The binder covers a mostly helical patch on a bacterial methylated-DNA-[protein]-cysteine S-methyltransferase DNA binding domain-containing protein. One helix of this target presents glutamates, serines and a tyrosine among aliphatic side chains, and neighboring loops add aromatic rings.

The target sequence is: MLDEALIYEILSVVSEIPAGCVATYGQIAALIGRPKNARVVGRVLHGSELYGDFPCHRVVNHAGRLVPGWDAQSALLAEEGVPFRDERHVALSRCQWTP

The binder, a nanobody, starts as: EVQLVESGGGLVQAGGSLRLFCAASGFPVRIFRMAWLRQAPGKRREWVADISVLGRTEYADSVKDRFTISRDNAKNTVSLQMNSLKPEDTAIYFCARLRPINSPDPEERQAAVEYWGQGTQVTVSS

The predicted pose of the binder on its target:
Amino acid sequence: MLDEALIYEILSVVSEIPAGCVATYGQIAALIGRPKNARVVGRVLHGSELYGDFPCHRVVNHAGRLVPGWDAQSALLAEEGVPFRDERHVALSRCQWTP
Amino acid sequence: EVQLVESGGGLVQAGGSLRLFCAASGFPVRIFRMAWLRQAPGKRREWVADISVLGRTEYADSVKDRFTISRDNAKNTVSLQMNSLKPEDTAIYFCARLRPINSPDPEERQAAVEYWGQGTQVTVSS
Repeated sequence: MLDEALIYEILSVVSEIPAGCVATYGQIAALIGRPKNARVVGRVLHGSELYGDFPCHRVVNHAGRLVPGWDAQSALLAEEGVPFRDERHVALSRCQWTP
Repeated sequence: EVQLVESGGGLVQAGGSLRLFCAASGFPVRIFRMAWLRQAPGKRREWVADISVLGRTEYADSVKDRFTISRDNAKNTVSLQMNSLKPEDTAIYFCARLRPINSPDPEERQAAVEYWGQGTQVTVSS
């Protein structure tokens, strides 16, 4: 069971990602001081609906790949002006968040 | 157990300065959005300032450029430096821990308060 403090820490960082930018799971893990815990970030974001409406669509993997099975994610990112390099990958070098 | 204990309040002349302190226990202030709110006599509690996990600070328009929120992760404290105080700053000031917020709206910041302390009185005389 994930610690509530860790959940809040991750969600607080995710809430600061601007529209038009993306962050990677590893980037969020590093920002909270836990660079080896990218998988935990993914688990927290998967369950985040219990805590509110967070911009989880702005989080992608290290290659810029969208969440498998989340068809709406690409449209949400496109509405925000996020550039893509193919149907399932954002162009990370052009949109990765620099906090 | 989550606890927030405010201190540093008192009586001060208009134009003066005070520094409020908030000692937190039961959680690390480093990983939460922390805030100050205040309640003047006969008025509703209002959000004053907050500081995010990443250190970004936000202020109510009425206190901007006069108040500074800061956090000391090593001491597990949050502070509010209040300069150029006015009689309308007279209030009980509360330190608070906020749940994660996804909006810049002051109403949502105020609604996000999970825990707050008993407060410390600040009185600014003319």

All structures and binding changes here come from computation, not from laboratory measurement. Numbering runs sequentially along each chain and follows no antibody scheme.

At the start, the binder's CDR1 loop meets target A5, Y8 and E9, CDR2 gathers around target E16, and CDR3 reaches from target Y8 to D53 and F54. Each step mutates the running best, initially this starting binder.

The I31H/V53N/R99W variant is predicted to lose affinity. Beforehand, binder I31 rests on target A5 and E9, V53 on target S12, and R99 grazes target Y8. The variant cannot be placed reliably, so its contacts are unknown and no single mutation can be blamed.

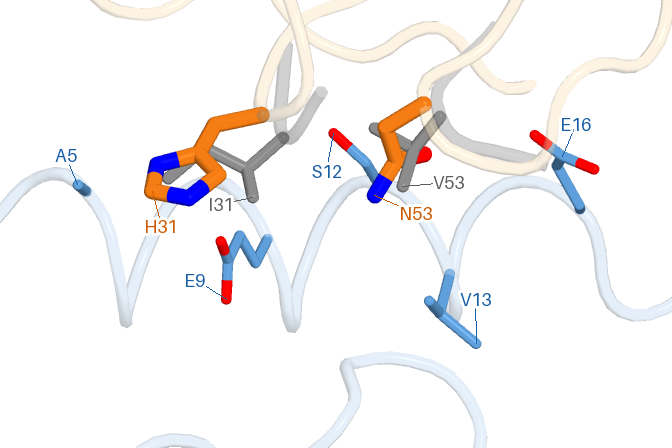
I31H and V53N are shown near target A5, E9 and S12, with old side chains gray, new ones orange and target residues blue. The close-ups each come from a single predicted structure, whose polar contacts are dashed; only those that persist from model to model count as bonds in the text.

Against the running best, the S52T/V53I/I101F variant wins on predicted affinity. T52 keeps the hydrogen bond to target E16 and adds packing, while I53 extends from target S12 to E9 and V13. This fuller packing plausibly outweighs two losses: the backbone hydrogen bond from position 101 to target S15, and binder R33's salt bridge with target E16. All three mutations carry forward.

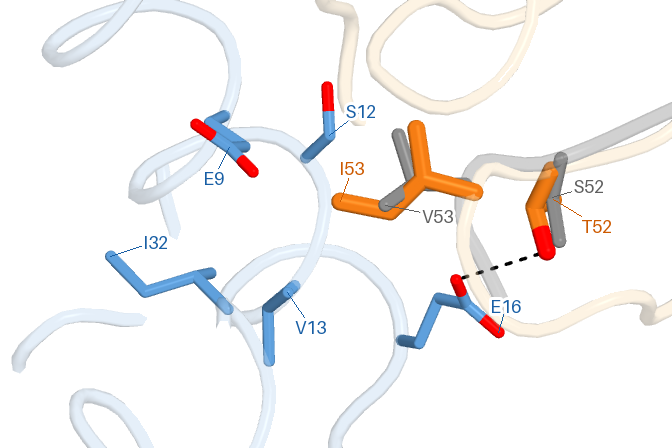
V53I and S52T appear beside target E9, S12, V13 and E16.

The expectation is that R33F/I53Y leaves binding about unchanged. Where R33 only brushes target S15, F33 lies against S12 and E16. Y53 retains isoleucine's contacts, hydrogen-bonds to target E9 and reaches target I32. Binder R99 and E114, however, stop packing against target Y8, which may cancel the gains. The pair is not kept.

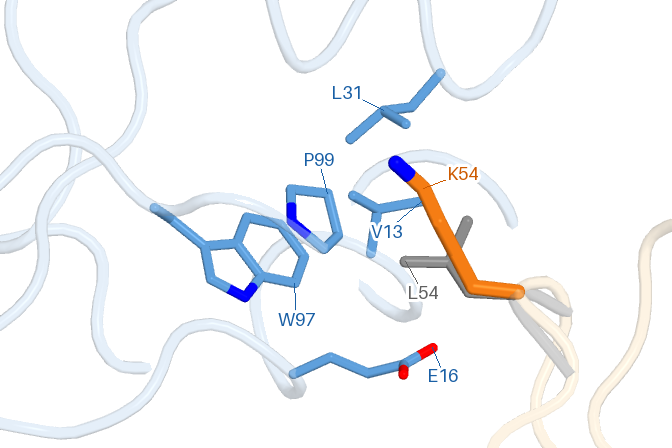
L54K, laid onto the earlier design's pose, appears near target V13, E16 and W97.

That comparison is the fourth step. In the third, made just before it from the same running best, L54K/R99T/F101L is in place and modelled binding is far weaker. Binder L54 had nestled against target V13, E16 and W97, with R99 on target Y8 and F101 skimming target S15 and F54. A charged lysine probably suits the leucine's largely nonpolar site poorly, but no dependable complex emerges to confirm this.

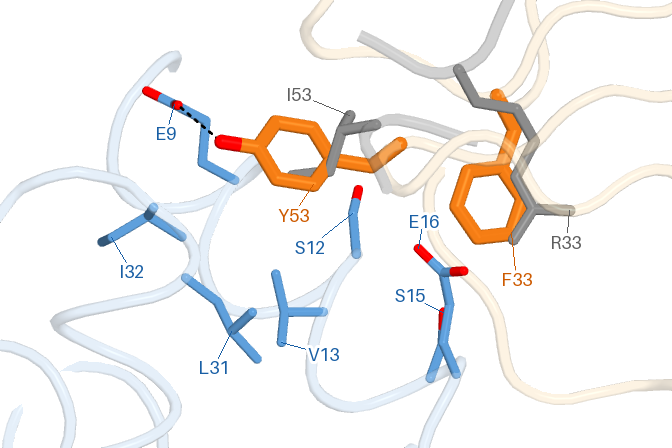
I53Y and R33F, from the fourth step, appear with target E9, S12, E16 and I32.

If F32A is made, binding is expected to be poorer. Binder F32 leans on target Y8, and alanine removes the ring that makes this contact. The variant's placement is uncertain, but this lone mutation suggests that the aromatic pairing matters.

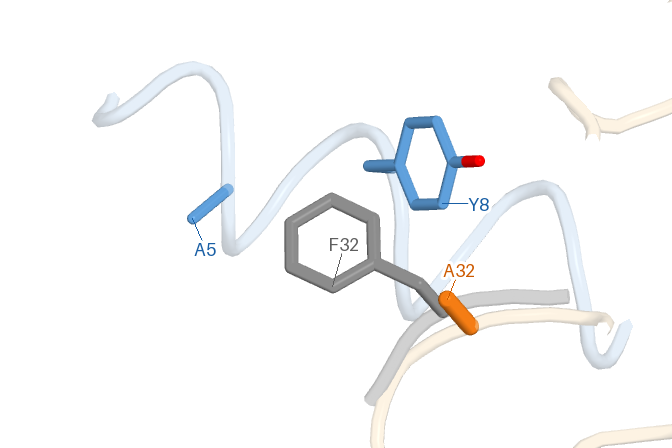
F32A is shown beside target A5 and Y8.

Applied to the running best, I53H/L54V strongly disfavors predicted binding. Binder I53 and L54 together cover target E9, S12, V13, E16 and W97. A more polar histidine and a shorter valine may spoil that cover, although there is no trustworthy structure to inspect.

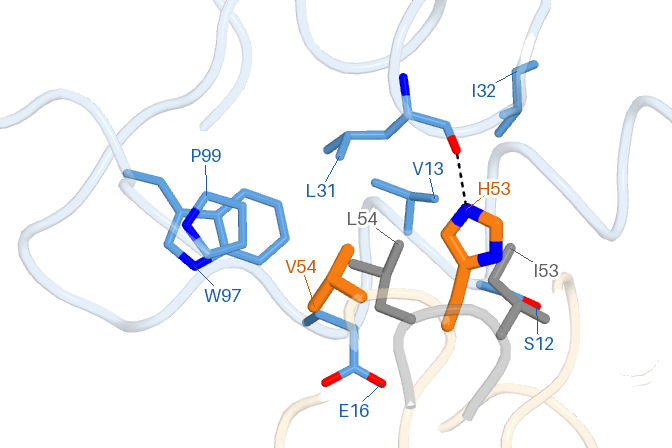
I53H and L54V are shown near target S12, V13, E16 and W97.

The I31T variant gains predicted affinity. Both side chains touch target E9, so the contacts do not explain the gain. A smaller, polar threonine may simply be a better neighbor for a glutamate. T31 joins the running best.

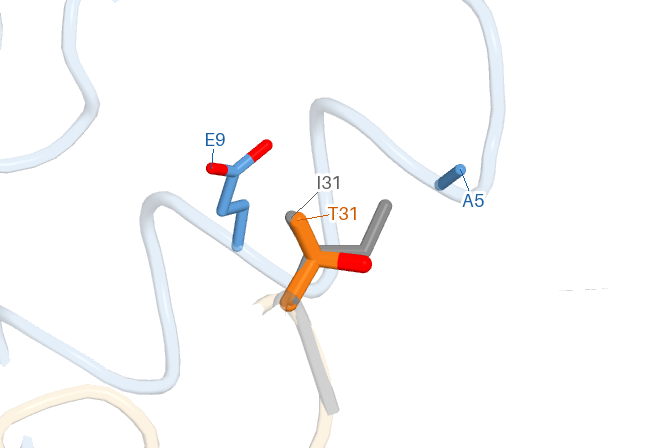
I31T appears next to target A5 and E9.

Against the running best, T31I/S103R loses on computed affinity. Isoleucine touches target A5 as well as E9, while position 103 makes no lasting contact as either residue. Undoing the previous step is the likely cause, a reminder that an extra contact need not help.

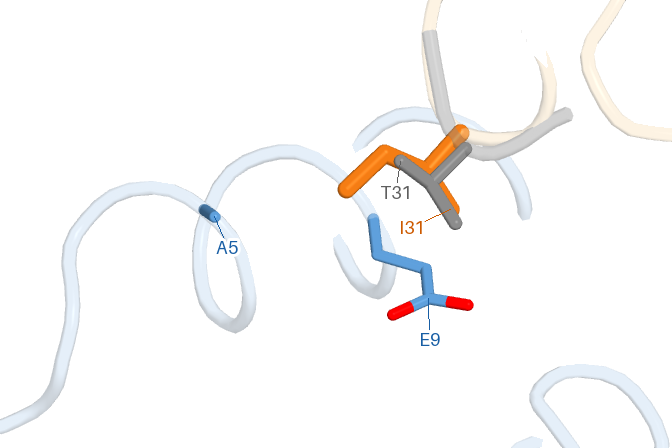
T31I appears next to target A5 and E9.

The prediction is that L54H/R56M/E114I greatly weakens binding. These mutations replace the leucine lying against target V13, E16, L31 and W97, the arginine paired with target E16, and the glutamate hydrogen-bonded to target Y8. With no reliable placement, their effects cannot be separated.

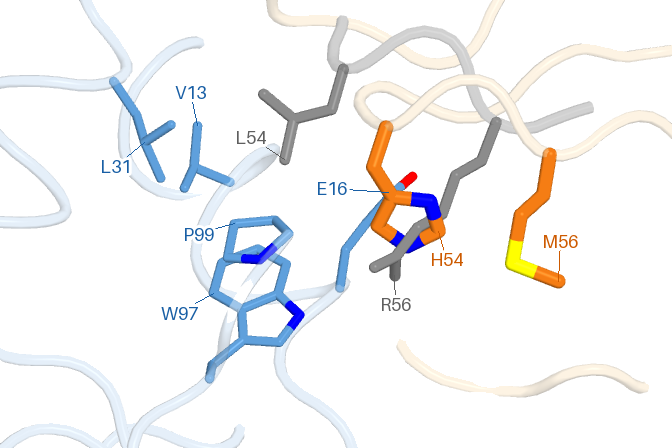
L54H and R56M are drawn with target V13, E16, L31 and W97.

With L54F in place, modelled binding is far weaker than for the running best. This step isolates the leucine that meets target V13, E16, L31 and W97. Phenylalanine is also hydrophobic, yet yields no convincing complex. Together with the lysine, valine and histidine variants, this suggests that the site selects for leucine's size and shape.

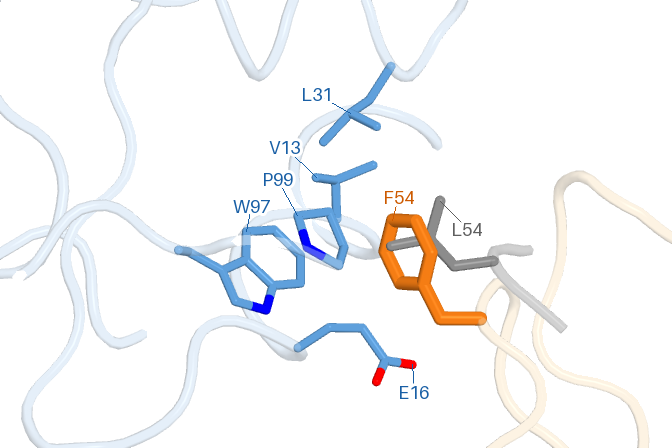
L54F is drawn among target V13, E16, L31 and W97.

If P104A/E114D is made, binding is predicted to be better. Position 104 has no persistent target contact before or after. The shorter D114 gives up the hydrogen bond to target Y8 and hardly reaches it, while binder P100 gains contact with target S12. CDR3 may settle differently, but neither mutation can be credited alone. Both are kept.

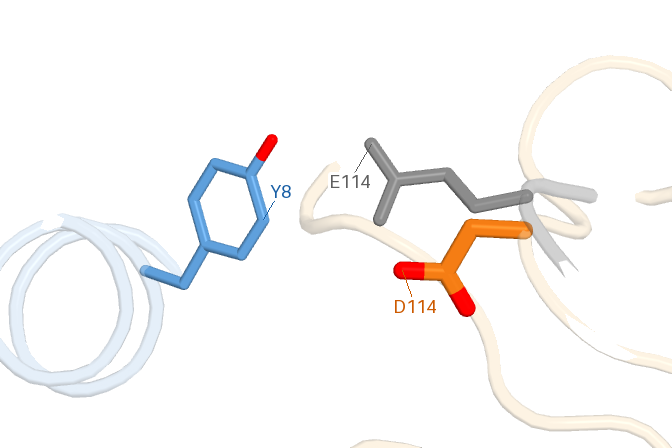
E114D is shown with target Y8.

Applied to the running best, S103K/A112Y favors computed binding. Neither CDR3 position holds a steady contact with the target in either form, so the contacts leave this result unexplained. Both mutations carry forward.

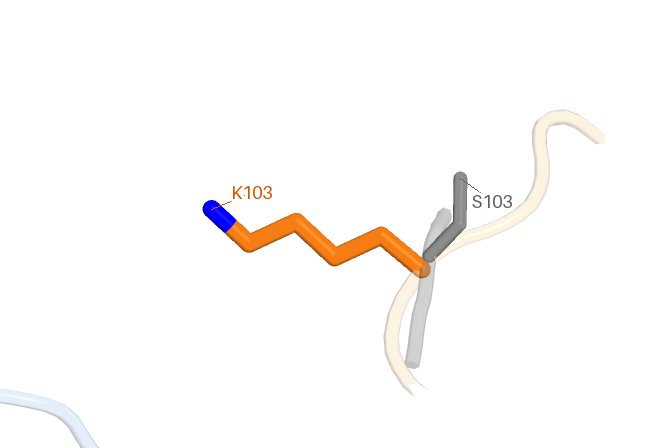
S103K is shown with no target residue close enough to draw.

The F32V variant is expected to lose affinity. Valine fails to maintain phenylalanine's contact with target Y8. As with alanine, a small nonpolar side chain seems unable to span the gap.

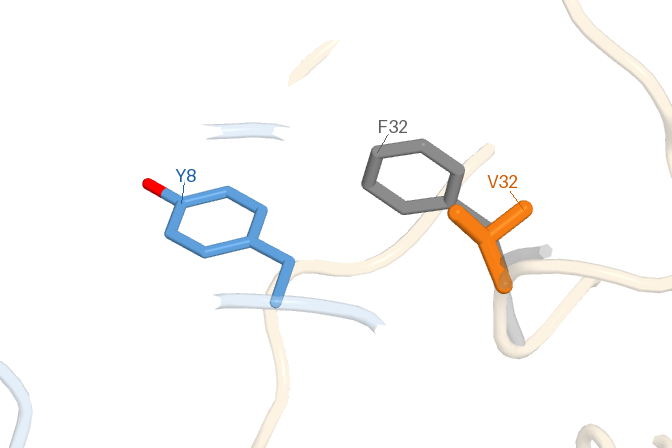
F32V is shown with target Y8.

Against the running best, T31I/I53A loses heavily on predicted affinity. Position 31 still meets target E9, but where I53 covers target E9, S12 and V13, alanine only grazes S12 and E16. Lost packing probably compounds the cost of giving up T31.

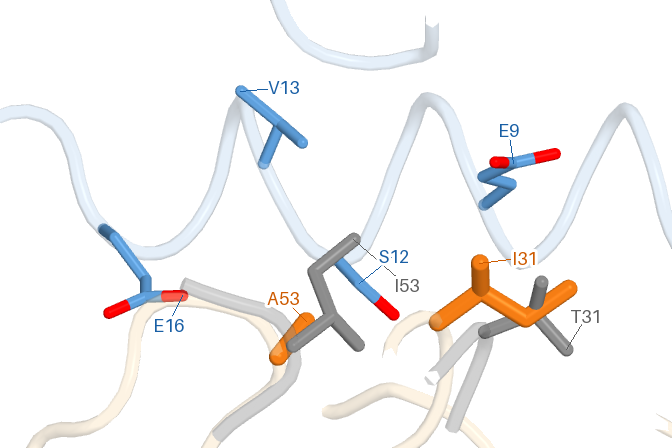
I53A and T31I appear beside target E9, S12, V13 and E16.

The expectation is that R56F/N102R sharply weakens binding. By now binder R56 scarcely reaches target E16, whereas N102 hydrogen-bonds to the backbone of target D53 and rests against F54 and P55. Losing that compact amide is the likelier cause, though the variant cannot be positioned with confidence.

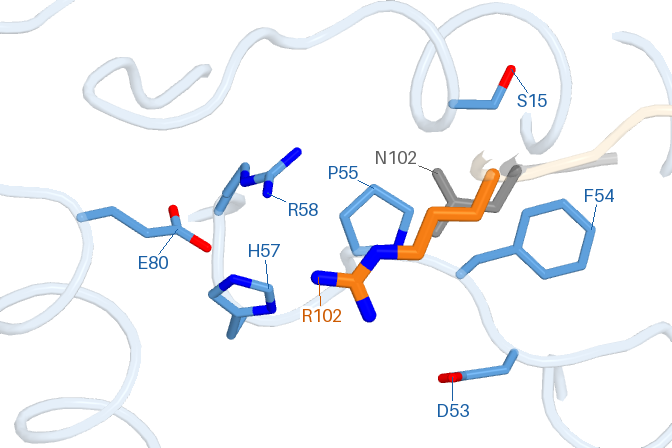
N102R is drawn near target S15, D53, F54 and P55.

With I53V/R56Q/N102L in place, predicted binding is far weaker than for the running best. V53 gains a backbone hydrogen bond to target E16 but loses E9 and V13, and Q56 makes no lasting contact. L102 retains only target P55, and its side chain cannot replace asparagine's hydrogen bond. The losses at binder positions 53 and 102 may both contribute.

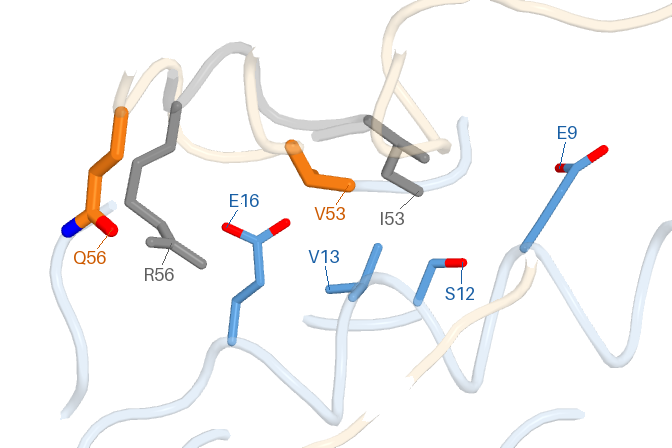
I53V and R56Q are drawn near target E9, S12, V13 and E16.

If T31I/I53F/P100N is made, binding is expected to be much poorer. I31 still touches target E9, while F53 exchanges that residue for target I32. N100 keeps proline's contacts with target Y8, L11, S12 and F54, adding hydrogen bonds to S12 and the Y8 backbone. Binder L98 gains a backbone hydrogen bond to target Y8 as R99 loses its packing there. The new bonds may not repay burying a polar group and losing proline's rigidity, but the other mutations cloud that inference.

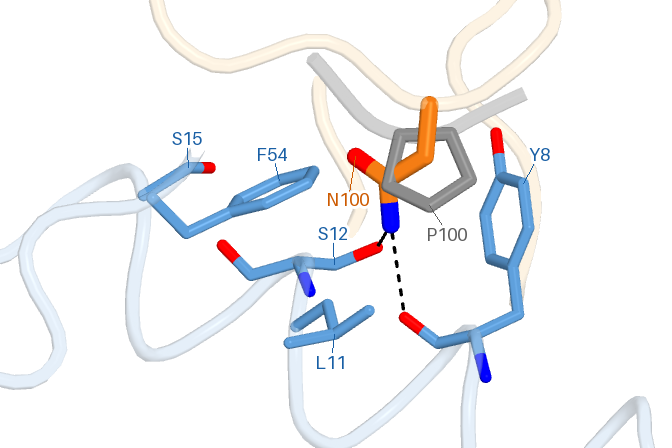
P100N is shown among target Y8, L11, S12, S15 and F54.

The overall best design carries I31T/S52T/V53I/I101F/S103K/P104A/A112Y/E114D. It is predicted to bind far better than the start, with a confidently modelled interface.

Its sequence is: EVQLVESGGGLVQAGGSLRLFCAASGFPVRTFRMAWLRQAPGKRREWVADITILGRTEYADSVKDRFTISRDNAKNTVSLQMNSLKPEDTAIYFCARLRPFNKADPEERQAYVDYWGQGTQVTVSS

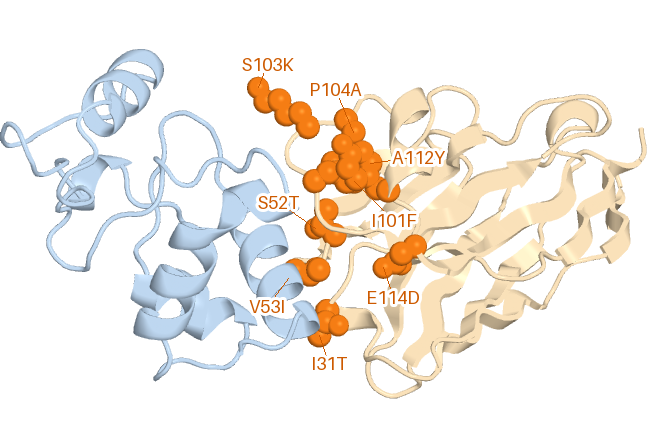
The final complex shows the target in pale blue and the binder in pale orange, with side chains that differ from the start as orange spheres.

The predictions favor a binder that packs closely along the target helix and offers polar partners to its glutamates. In CDR1, that means a positive R30 and a small, polar T31 at target E9, with an aromatic F32 on target Y8. In CDR2, T52 hydrogen-bonds to target E16, I53 covers target E9, S12 and V13, and L54 fits against target V13 and W97. In CDR3, R99 lies on target Y8, P100 sits among target Y8, L11, S12 and F54, and the N102 amide meets the backbone of target D53. The pairs A104/D114 and K103/Y112 are also favored, despite making little direct contact.

The predictions argue most directly against shrinking binder F32, replacing L54 or restoring isoleucine at position 31. Less certainly, because those mutations come in groups, they discourage a small side chain at binder position 53 and the replacement of P100 or N102.